The starting design was a 63-residue minibinder with three helices, set against an HD/PDEase domain-containing protein from Candidatus Peregrinibacteria.

Target: MVPLSLATAIAERAHRDQHRADGNPYIEHPLAVIEILMAASTHLPCNIYAAAVLHDVIEDTELTYMDLVKSVGRPIATTVLGLSRPEKFFGESELDQEKRYLKQMCLVQSVEPGILLIKMADRIHNMETTRALSREKREQLFQITRDLYLPFFREIKEDQPPTLMYAYENLLAHLERLCRQPIPSGILTTV

Starting binder: MSRRADPNEVIAALAEAWASQNPDDDDDDEDELEALEAELDEYLNSPTLDDARFRRLARRLSR

Backbone model:
Amino acid sequence: MVPLSLATAIAERAHRDQHRADGNPYIEHPLAVIEILMAASTHLPCNIYAAAVLHDVIEDTELTYMDLVKSVGRPIATTVLGLSRPEKFFGESELDQEKRYLKQMCLVQSVEPGILLIKMADRIHNMETTRALSREKREQLFQITRDLYLPFFREIKEDQPPTLMYAYENLLAHLERLCRQPIPSGILTTV
Amino acid sequence: MSRRADPNEVIAALAEAWASQNPDDDDDDEDELEALEAELDEYLNSPTLDDARFRRLARRLSR
């Protein structure tokens, strides 16, 4: 059992010189992902929160999978690795890479339950915080969520363990509400 | 700047998790592990979302 405080300290140090598009410290994103997970369920295993706060460190920092294995253990490290986009094939389209990414996360969820909860919460936060993005990037985010991510999350819902199903359904409903909104010049929160 | 996950590392992590769920090690498990890694490699290198293959692999990993 890894304390969330330890995982948070690692993430804060790893992200310490990074900022979001709006200029705020990058650590605000993984912390907000935790808040979304907590709102979806009152009790999730601690490893899910630890992996959530660390979910971008392999992709966005110098920390490696093996660094995480040593510091927070294999279950959390494997979850974070699964949340990291795979290496591109030569000439691969962005859409095809995203499909391979979804397939990667699906297989990881078979051994590390909770990875798709984290991905849904991550996507929810990104869709709620698009104000600093160009209109083109906002439209791309919403389009890929509607066309690729939502059908996928709906299709695999029945593969989720019973203990995670309540959180899964709440996160999926939240993501569906966001996707029913028009793509305006600014993003509205769900009503 | 974003870095990418090495697919071989992902396959190795999945294989390690599978082996931990099946603590009875014998020589037949080595052949099954190699076959699993080959199927994981083939599946993860394709962009096609194939629900039937995904479900077979997910079931194998959950043993």

The binder's N-terminal loop ran along the target's Ser84–Glu87 loop, and its first helix covered target Tyr65 and Leu81. All three binder helices converged on target Leu107. Every structure and outcome described here was a computer prediction, not a measurement.

## Candidate 1

The first candidate carried Arg4→Lys/Ala5→Thr/Ala58→Val. Arg4 had lain along target residues 85–87 and hydrogen-bonded to target Gln97, Ala5 had paired with that loop's backbone, and Ala58 had grazed target Leu107 and Ser110. The variant was predicted to underperform the baseline, the best design so far. Thr5 added hydrogen bonds and Val58 reached target Cys106, but Lys4 kept only target Glu87, and binder Tyr43 lost its packing. Those losses may have outweighed the gains.

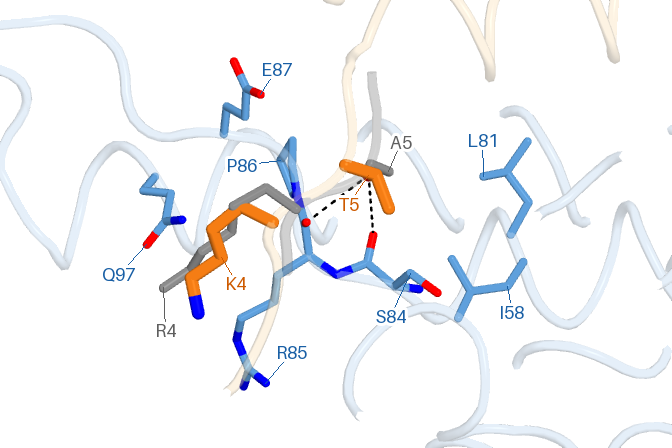
Ala5→Thr and Arg4→Lys beside target Ser84–Glu87, with old side chains gray, new ones orange and target residues blue. Here and below, any dashes link polar atoms that lie close in one sampled model; only those that persist from model to model count as bonds in the text.

## Candidate 2

Ala5→Tyr/Tyr43→Trp changed the loop-pairing alanine and a tyrosine resting on target Lys103 and Leu107. Against the baseline, predicted binding was far weaker. Trp43 preserved the tyrosine's contacts, whereas Tyr5 lost the backbone pairing, suggesting that a ring fitted poorly so close to the target loop.

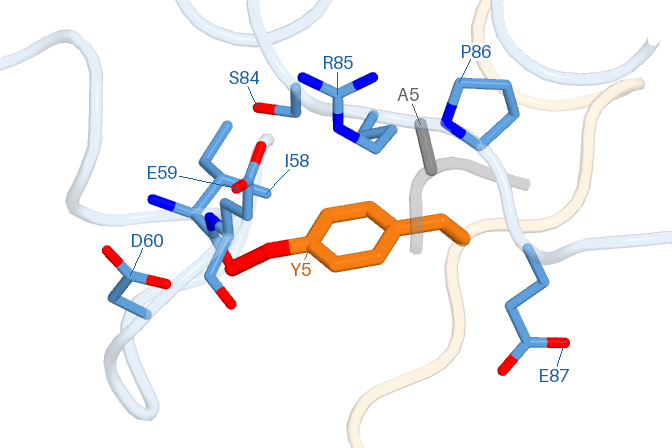
Ala5→Tyr beside target Ser84–Glu87.

## Candidate 3

In Thr48→Glu/Leu61→Met, the threonine had bonded through its backbone to target Lys103, and the leucine had touched target Leu107 and Ser110. With these substitutions, the complex was expected to be about as stable as before. Glu48 kept the bond, which needed no particular side chain, and Met61 traded target Leu107 for Val111, apparently an even exchange. The baseline stayed.

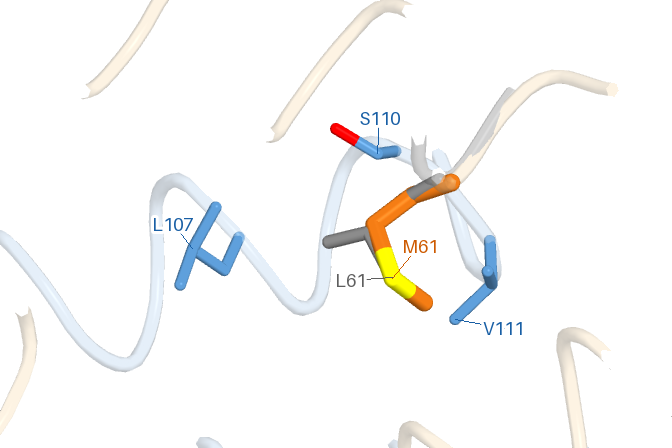
Leu61→Met near target Leu107, Ser110 and Val111.

## Candidate 4

Arg4→Leu/Glu16→Ala replaced an arginine close to target Arg85 and a glutamate lying against target Arg74. Predicted affinity increased, and this became the baseline. Leu4 still lay against target Arg85 and Glu87, while Ala16 only brushed Arg74. Relief of repulsion between the neighboring arginines was a plausible cause, though neither substitution was tested alone.

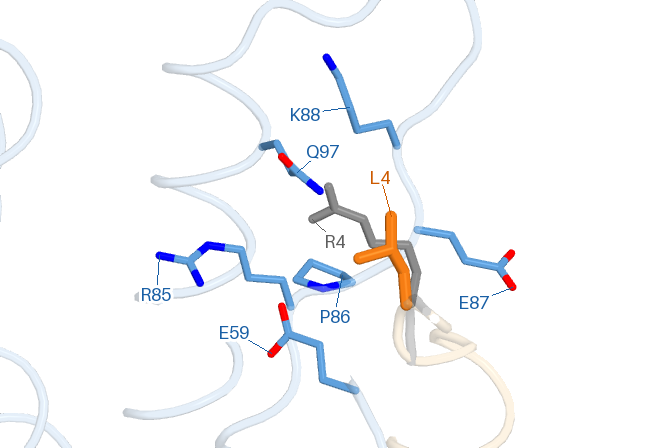
Arg4→Leu near target Arg85 and Glu87.

## Candidate 5

Next came Arg3→Phe/Leu14→Phe. Arg3 had hydrogen-bonded to the backbone of target Glu59 and Leu63, and Leu14 had nestled against target Leu107 and Val108. The variant was modelled as a far worse binder than the baseline. Phe3 lost those bonds. Phe14 touched target Leu107 and Val111, but binder Tyr43, Leu57 and Leu61 all left Leu107, as though the larger ring had crowded them out.

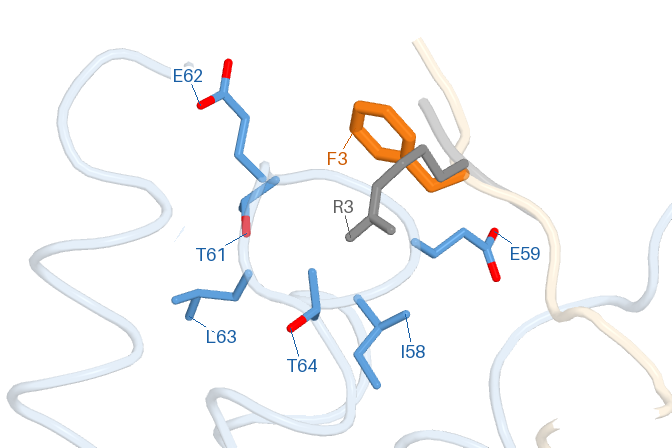
Arg3→Phe near target Glu59, Thr61, Glu62 and Leu63.

## Candidate 6

Ser2→Lys/Glu9→Tyr altered a serine skimming target Glu59 and Asp60 and a glutamate lying across target Tyr65 and Leu81. The candidate was predicted to fall far short of the baseline. Lys2 formed no salt bridge with the nearby acids, and Tyr9 gave up Tyr65 and scarcely met Leu81. The rigid ring perhaps followed this surface less well than a flexible chain.

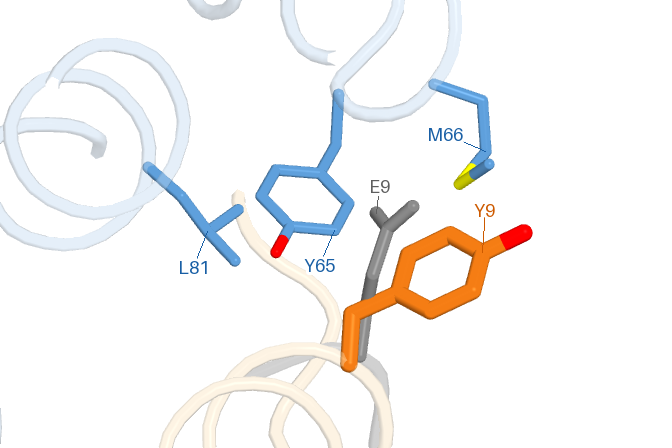
Glu9→Tyr near target Tyr65 and Leu81.

## Candidate 7

In Asp6→Arg/Pro7→Arg/Ser46→Asp, Asp6 had sat near the like charge of target Glu87, Pro7 had grazed target Arg100, and Ser46 had bonded through its backbone to target Lys103. Predicted binding was stronger than the baseline's, and all three were carried forward. Arg6 reached target Leu81 and Ser84 and hydrogen-bonded to the Arg85 backbone, Arg7 met target Phe89, and Asp46 kept the existing bond. Exchanging an acid near Glu87 for long, positive side chains probably helped, even as binder Arg3 lost its bonds.

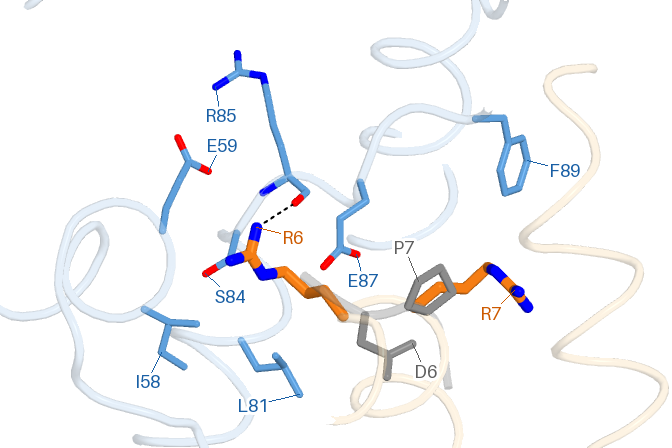
Asp6→Arg and Pro7→Arg near target Leu81, Ser84, Arg85, Glu87 and Phe89.

## Candidate 8

Arg3→Gln/Asn45→Tyr/Leu57→Met involved an arginine now without a steady partner, an asparagine on target Phe89 and a leucine on target Leu107. The resulting complex was expected to be far less stable. Gln3 reached target Glu87 and the other two kept their partners, while binder Arg6 slipped off target Ser84. These modest changes did not explain so large a drop.

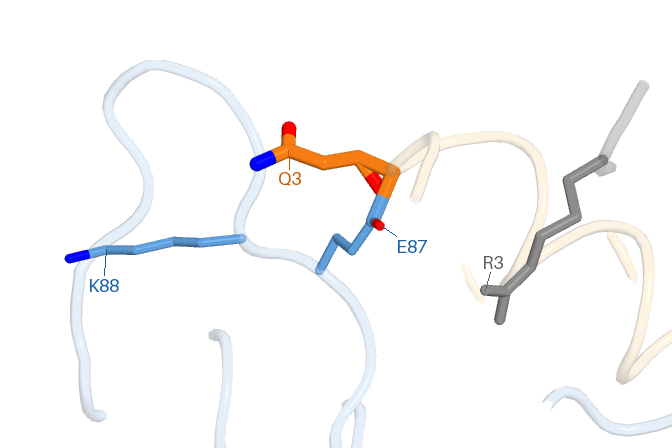
Arg3→Gln near target Glu87 and Lys88, with the old binder laid onto the new pose.

## Candidate 9

Tyr43→Lys/Leu49→Tyr/Phe54→Val changed three packing residues. Tyr43 had covered target Lys103 and Leu107, Leu49 target Lys99 and Leu102, and Phe54 target Cys106, Leu107 and Ile156. Predicted affinity fell sharply from the baseline. Lys43 and Tyr49 made only glancing contact with Lys103, and Val54 no longer reached Ile156. Lost hydrophobic coverage, and a positive charge brought toward Lys103, were likely contributors.

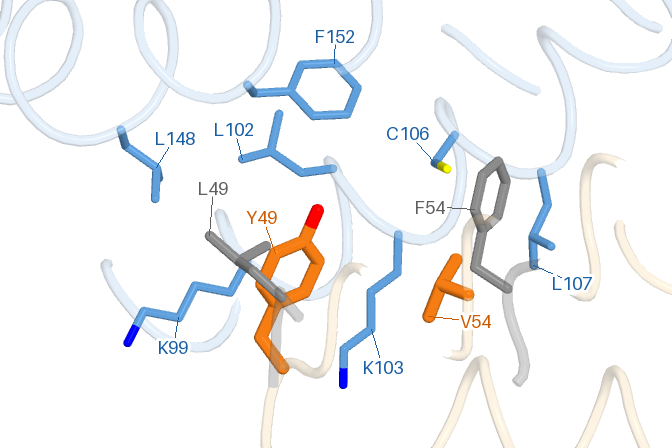
Phe54→Val and Leu49→Tyr near target Lys99, Leu102, Lys103, Cys106 and Leu107.

## Candidate 10

In Leu44→Ser/Asp46→Lys/Leu61→Thr, Leu44 had rested on target Gln104 and Leu107, Asp46 had bonded to target Lys103, and Leu61 had lightly touched the Leu107 patch. The variant was computed to be a far worse binder than the baseline. No reliable binding arrangement emerged, so its contacts could not be read. Replacing two leucines with small polar residues may have weakened both the interface and the binder's own core.

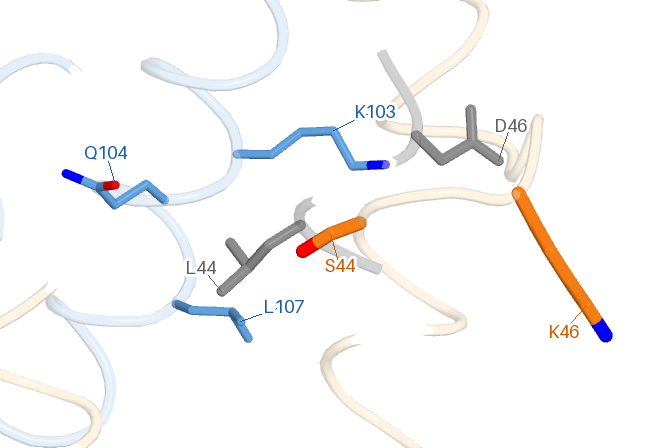
Leu44→Ser and Asp46→Lys near target Lys103, Gln104 and Leu107, with the variant laid onto the earlier design's pose.

## Candidate 11

Val10→Trp/Asp46→Tyr/Leu49→Tyr introduced three rings. Val10 had sat against target Leu81 and Gln104, Asp46 by target Lys103, and Leu49 on target Lys99 and Leu102. The candidate was predicted to underperform the baseline by a wide margin. Trp10 added target Gly82 and Val108, but the binder shifted, neither tyrosine found a firm partner, and binder Arg6 lost its hydrogen bond. The added bulk seemed to displace the binder.

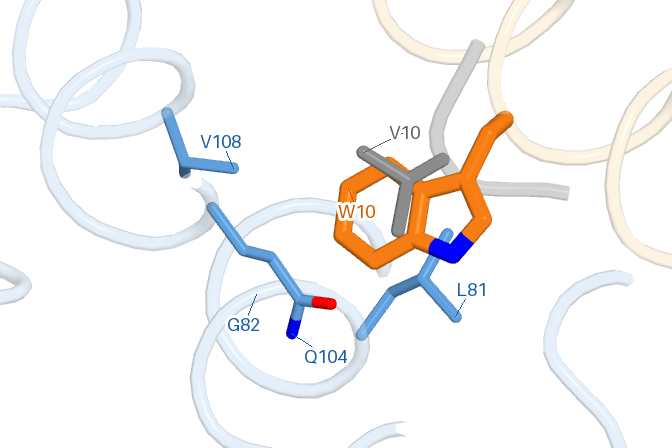
Val10→Trp among target Leu81, Gly82, Gln104 and Val108.

## Candidate 12

Tyr43→Trp/Phe54→Ala changed two aromatic residues flanking target Leu107, the second also touching target Cys106 and Ile156. Relative to the baseline, modelled binding was much weaker. Trp43 again kept the tyrosine's contacts, while Ala54 only skimmed Cys106. Loss of the phenyl ring was the likelier cause, although tryptophan was never shown to be harmless.

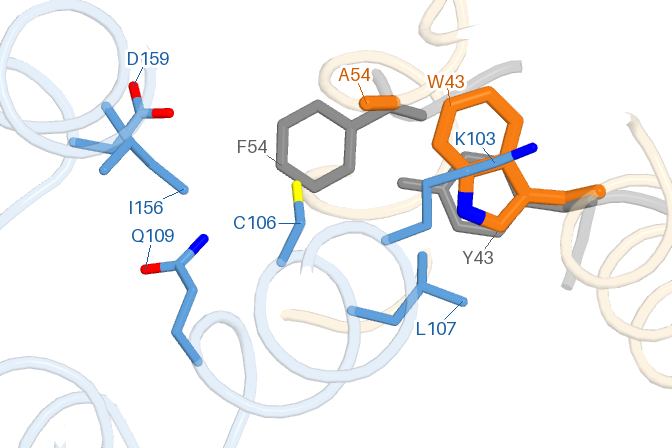
Tyr43→Trp and Phe54→Ala near target Lys103, Cys106, Leu107 and Ile156.

## Candidate 13

Arg6→Met/Asn45→His/Phe54→Ala replaced the arginine bonded to target Arg85, the asparagine on target Phe89 and the phenylalanine on target Cys106, Leu107 and Ile156. The complex was predicted to be far less stable than before. His45 retained Phe89, but Met6, lacking arginine's hydrogen-bonding tip, found no steady partner, and Ala54 hardly reached the target. Two anchors appeared to have gone together.

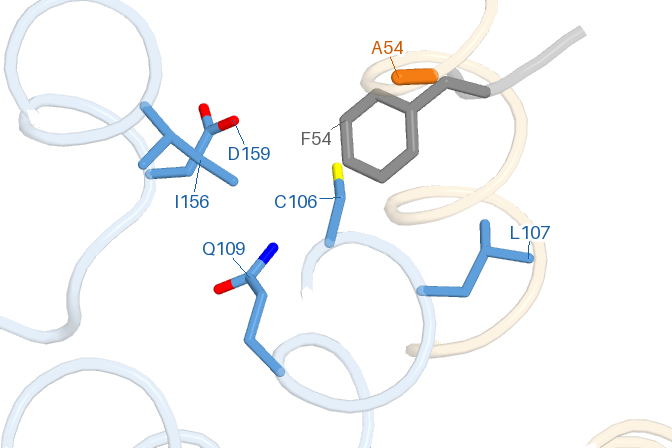
Phe54→Ala near target Cys106, Leu107 and Ile156.

## Candidate 14

In Ala5→Ser/Asp46→Ser, the alanine had by now only grazed target Glu87, and the aspartate had bonded through its backbone to target Lys103. Predicted affinity rose, giving a new baseline with the original serine restored at 46. Neither serine made substantial contact, and that bond was lost. However, binder Arg7 gained a salt bridge and a hydrogen bond with target Glu87 and settled against target Pro86, so the benefit was probably indirect.

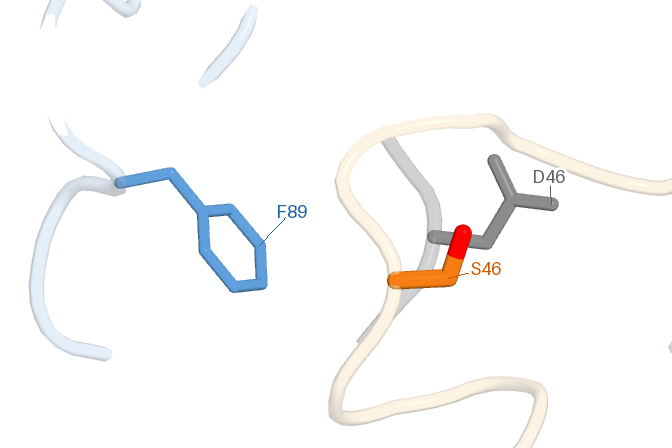
Asp46→Ser near target Phe89, with the old binder laid onto the new pose.

## Candidate 15

Ala58→Val/Ser62→Lys changed an alanine at the fringe of target Leu107 and Ser110 and a serine hydrogen-bonded to the latter. The variant was predicted to bind about as well as the baseline, which was retained. Val58 stayed peripheral and Lys62 leaned on Ser110 without the bond, suggesting a tolerant edge.

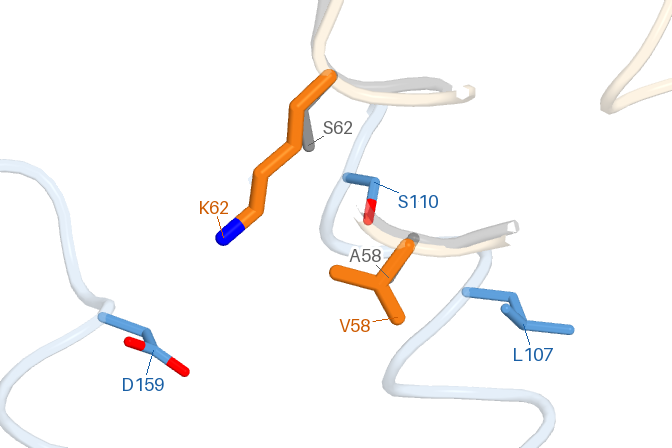
Ser62→Lys and Ala58→Val near target Leu107 and Ser110.

## Candidate 16

Of the residues in Met1→Gln/Leu57→Ile/Arg60→Ala, only Leu57 had touched the target, lightly, at Leu107. The candidate was computed to underperform the baseline. Ile57 made firmer contact and binder Tyr43 and Ser46 regained backbone bonds to target Lys103, but binder Arg7 lost target Pro86 and Glu87. This largely reversed the shift seen in candidate 14, suggesting that the Glu87 interactions were worth more.

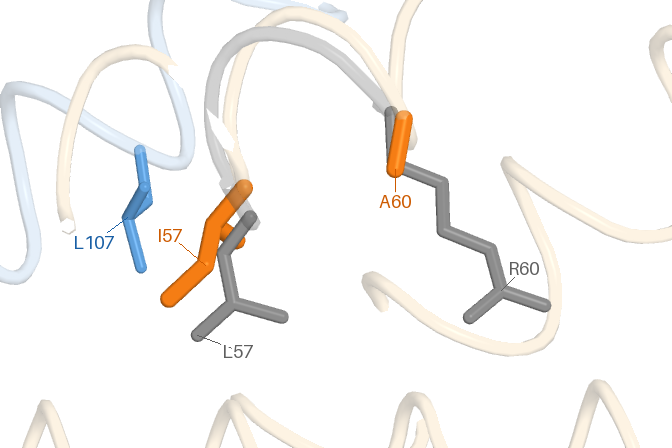
Leu57→Ile and Arg60→Ala, with target Leu107.

## Candidate 17

Ser20→Asp/Asn22→His replaced a serine just within reach of target Arg74 and an asparagine with no steady partner. Predicted binding was roughly equivalent to the baseline's, so neither was kept. His22 remained unengaged, and Asp20 formed a salt bridge with Arg74. At the interface rim, such a pair may barely repay the cost of shedding water.

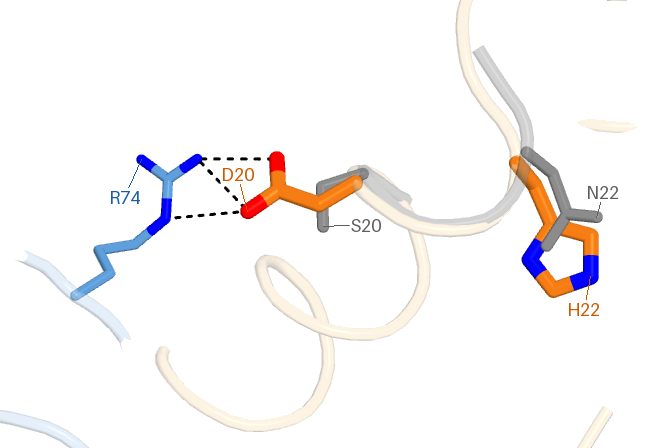
Ser20→Asp and Asn22→His, with target Arg74.

## The resulting design

The best design was candidate 14, carrying Arg4→Leu/Ala5→Ser/Asp6→Arg/Pro7→Arg/Glu16→Ala. It was predicted to bind far better than the start, through a confidently modelled interface.

Final binder: MSRLSRRNEVIAALAAAWASQNPDDDDDDEDELEALEAELDEYLNSPTLDDARFRRLARRLSR

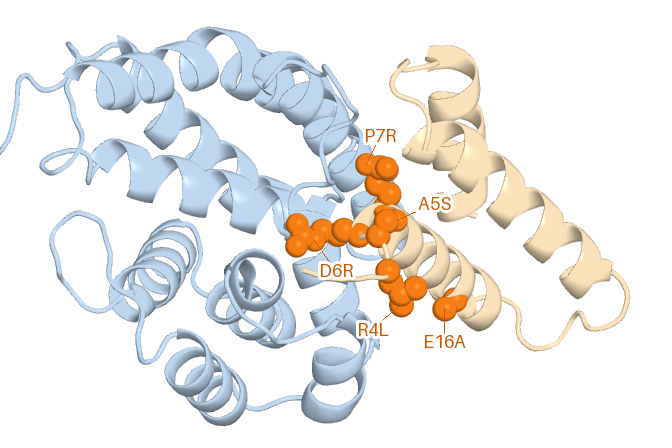
The final complex, with the target pale blue, the binder pale orange and side chains that differ from the start as orange spheres.

The predictions favored two anchoring regions, although substitutions always came in groups and single-position preferences remained inferences. At the target's Ser84–Phe89 loop, they favored arginines at binder positions 6 and 7, offering hydrogen bonds to the backbone and a countercharge for target Glu87. These went best with an uncharged leucine at 4 and a small residue at 5.

Around target Lys103 and Leu107, they favored a close hydrophobic fit from binder Leu14, Tyr43, Leu44, Leu49 and Phe54, with compact Val10 against target Leu81 and Gln104. Every candidate that shrank Phe54 fared far worse, as did those placing rings at binder positions 5, 9, 10, 14 or 49, or lysine at 43 or 46. Binder positions 20, 22, 48, 58 and 62 tolerated the changes tried in at least one setting, as did 61 with methionine, but none of these offered a predicted gain.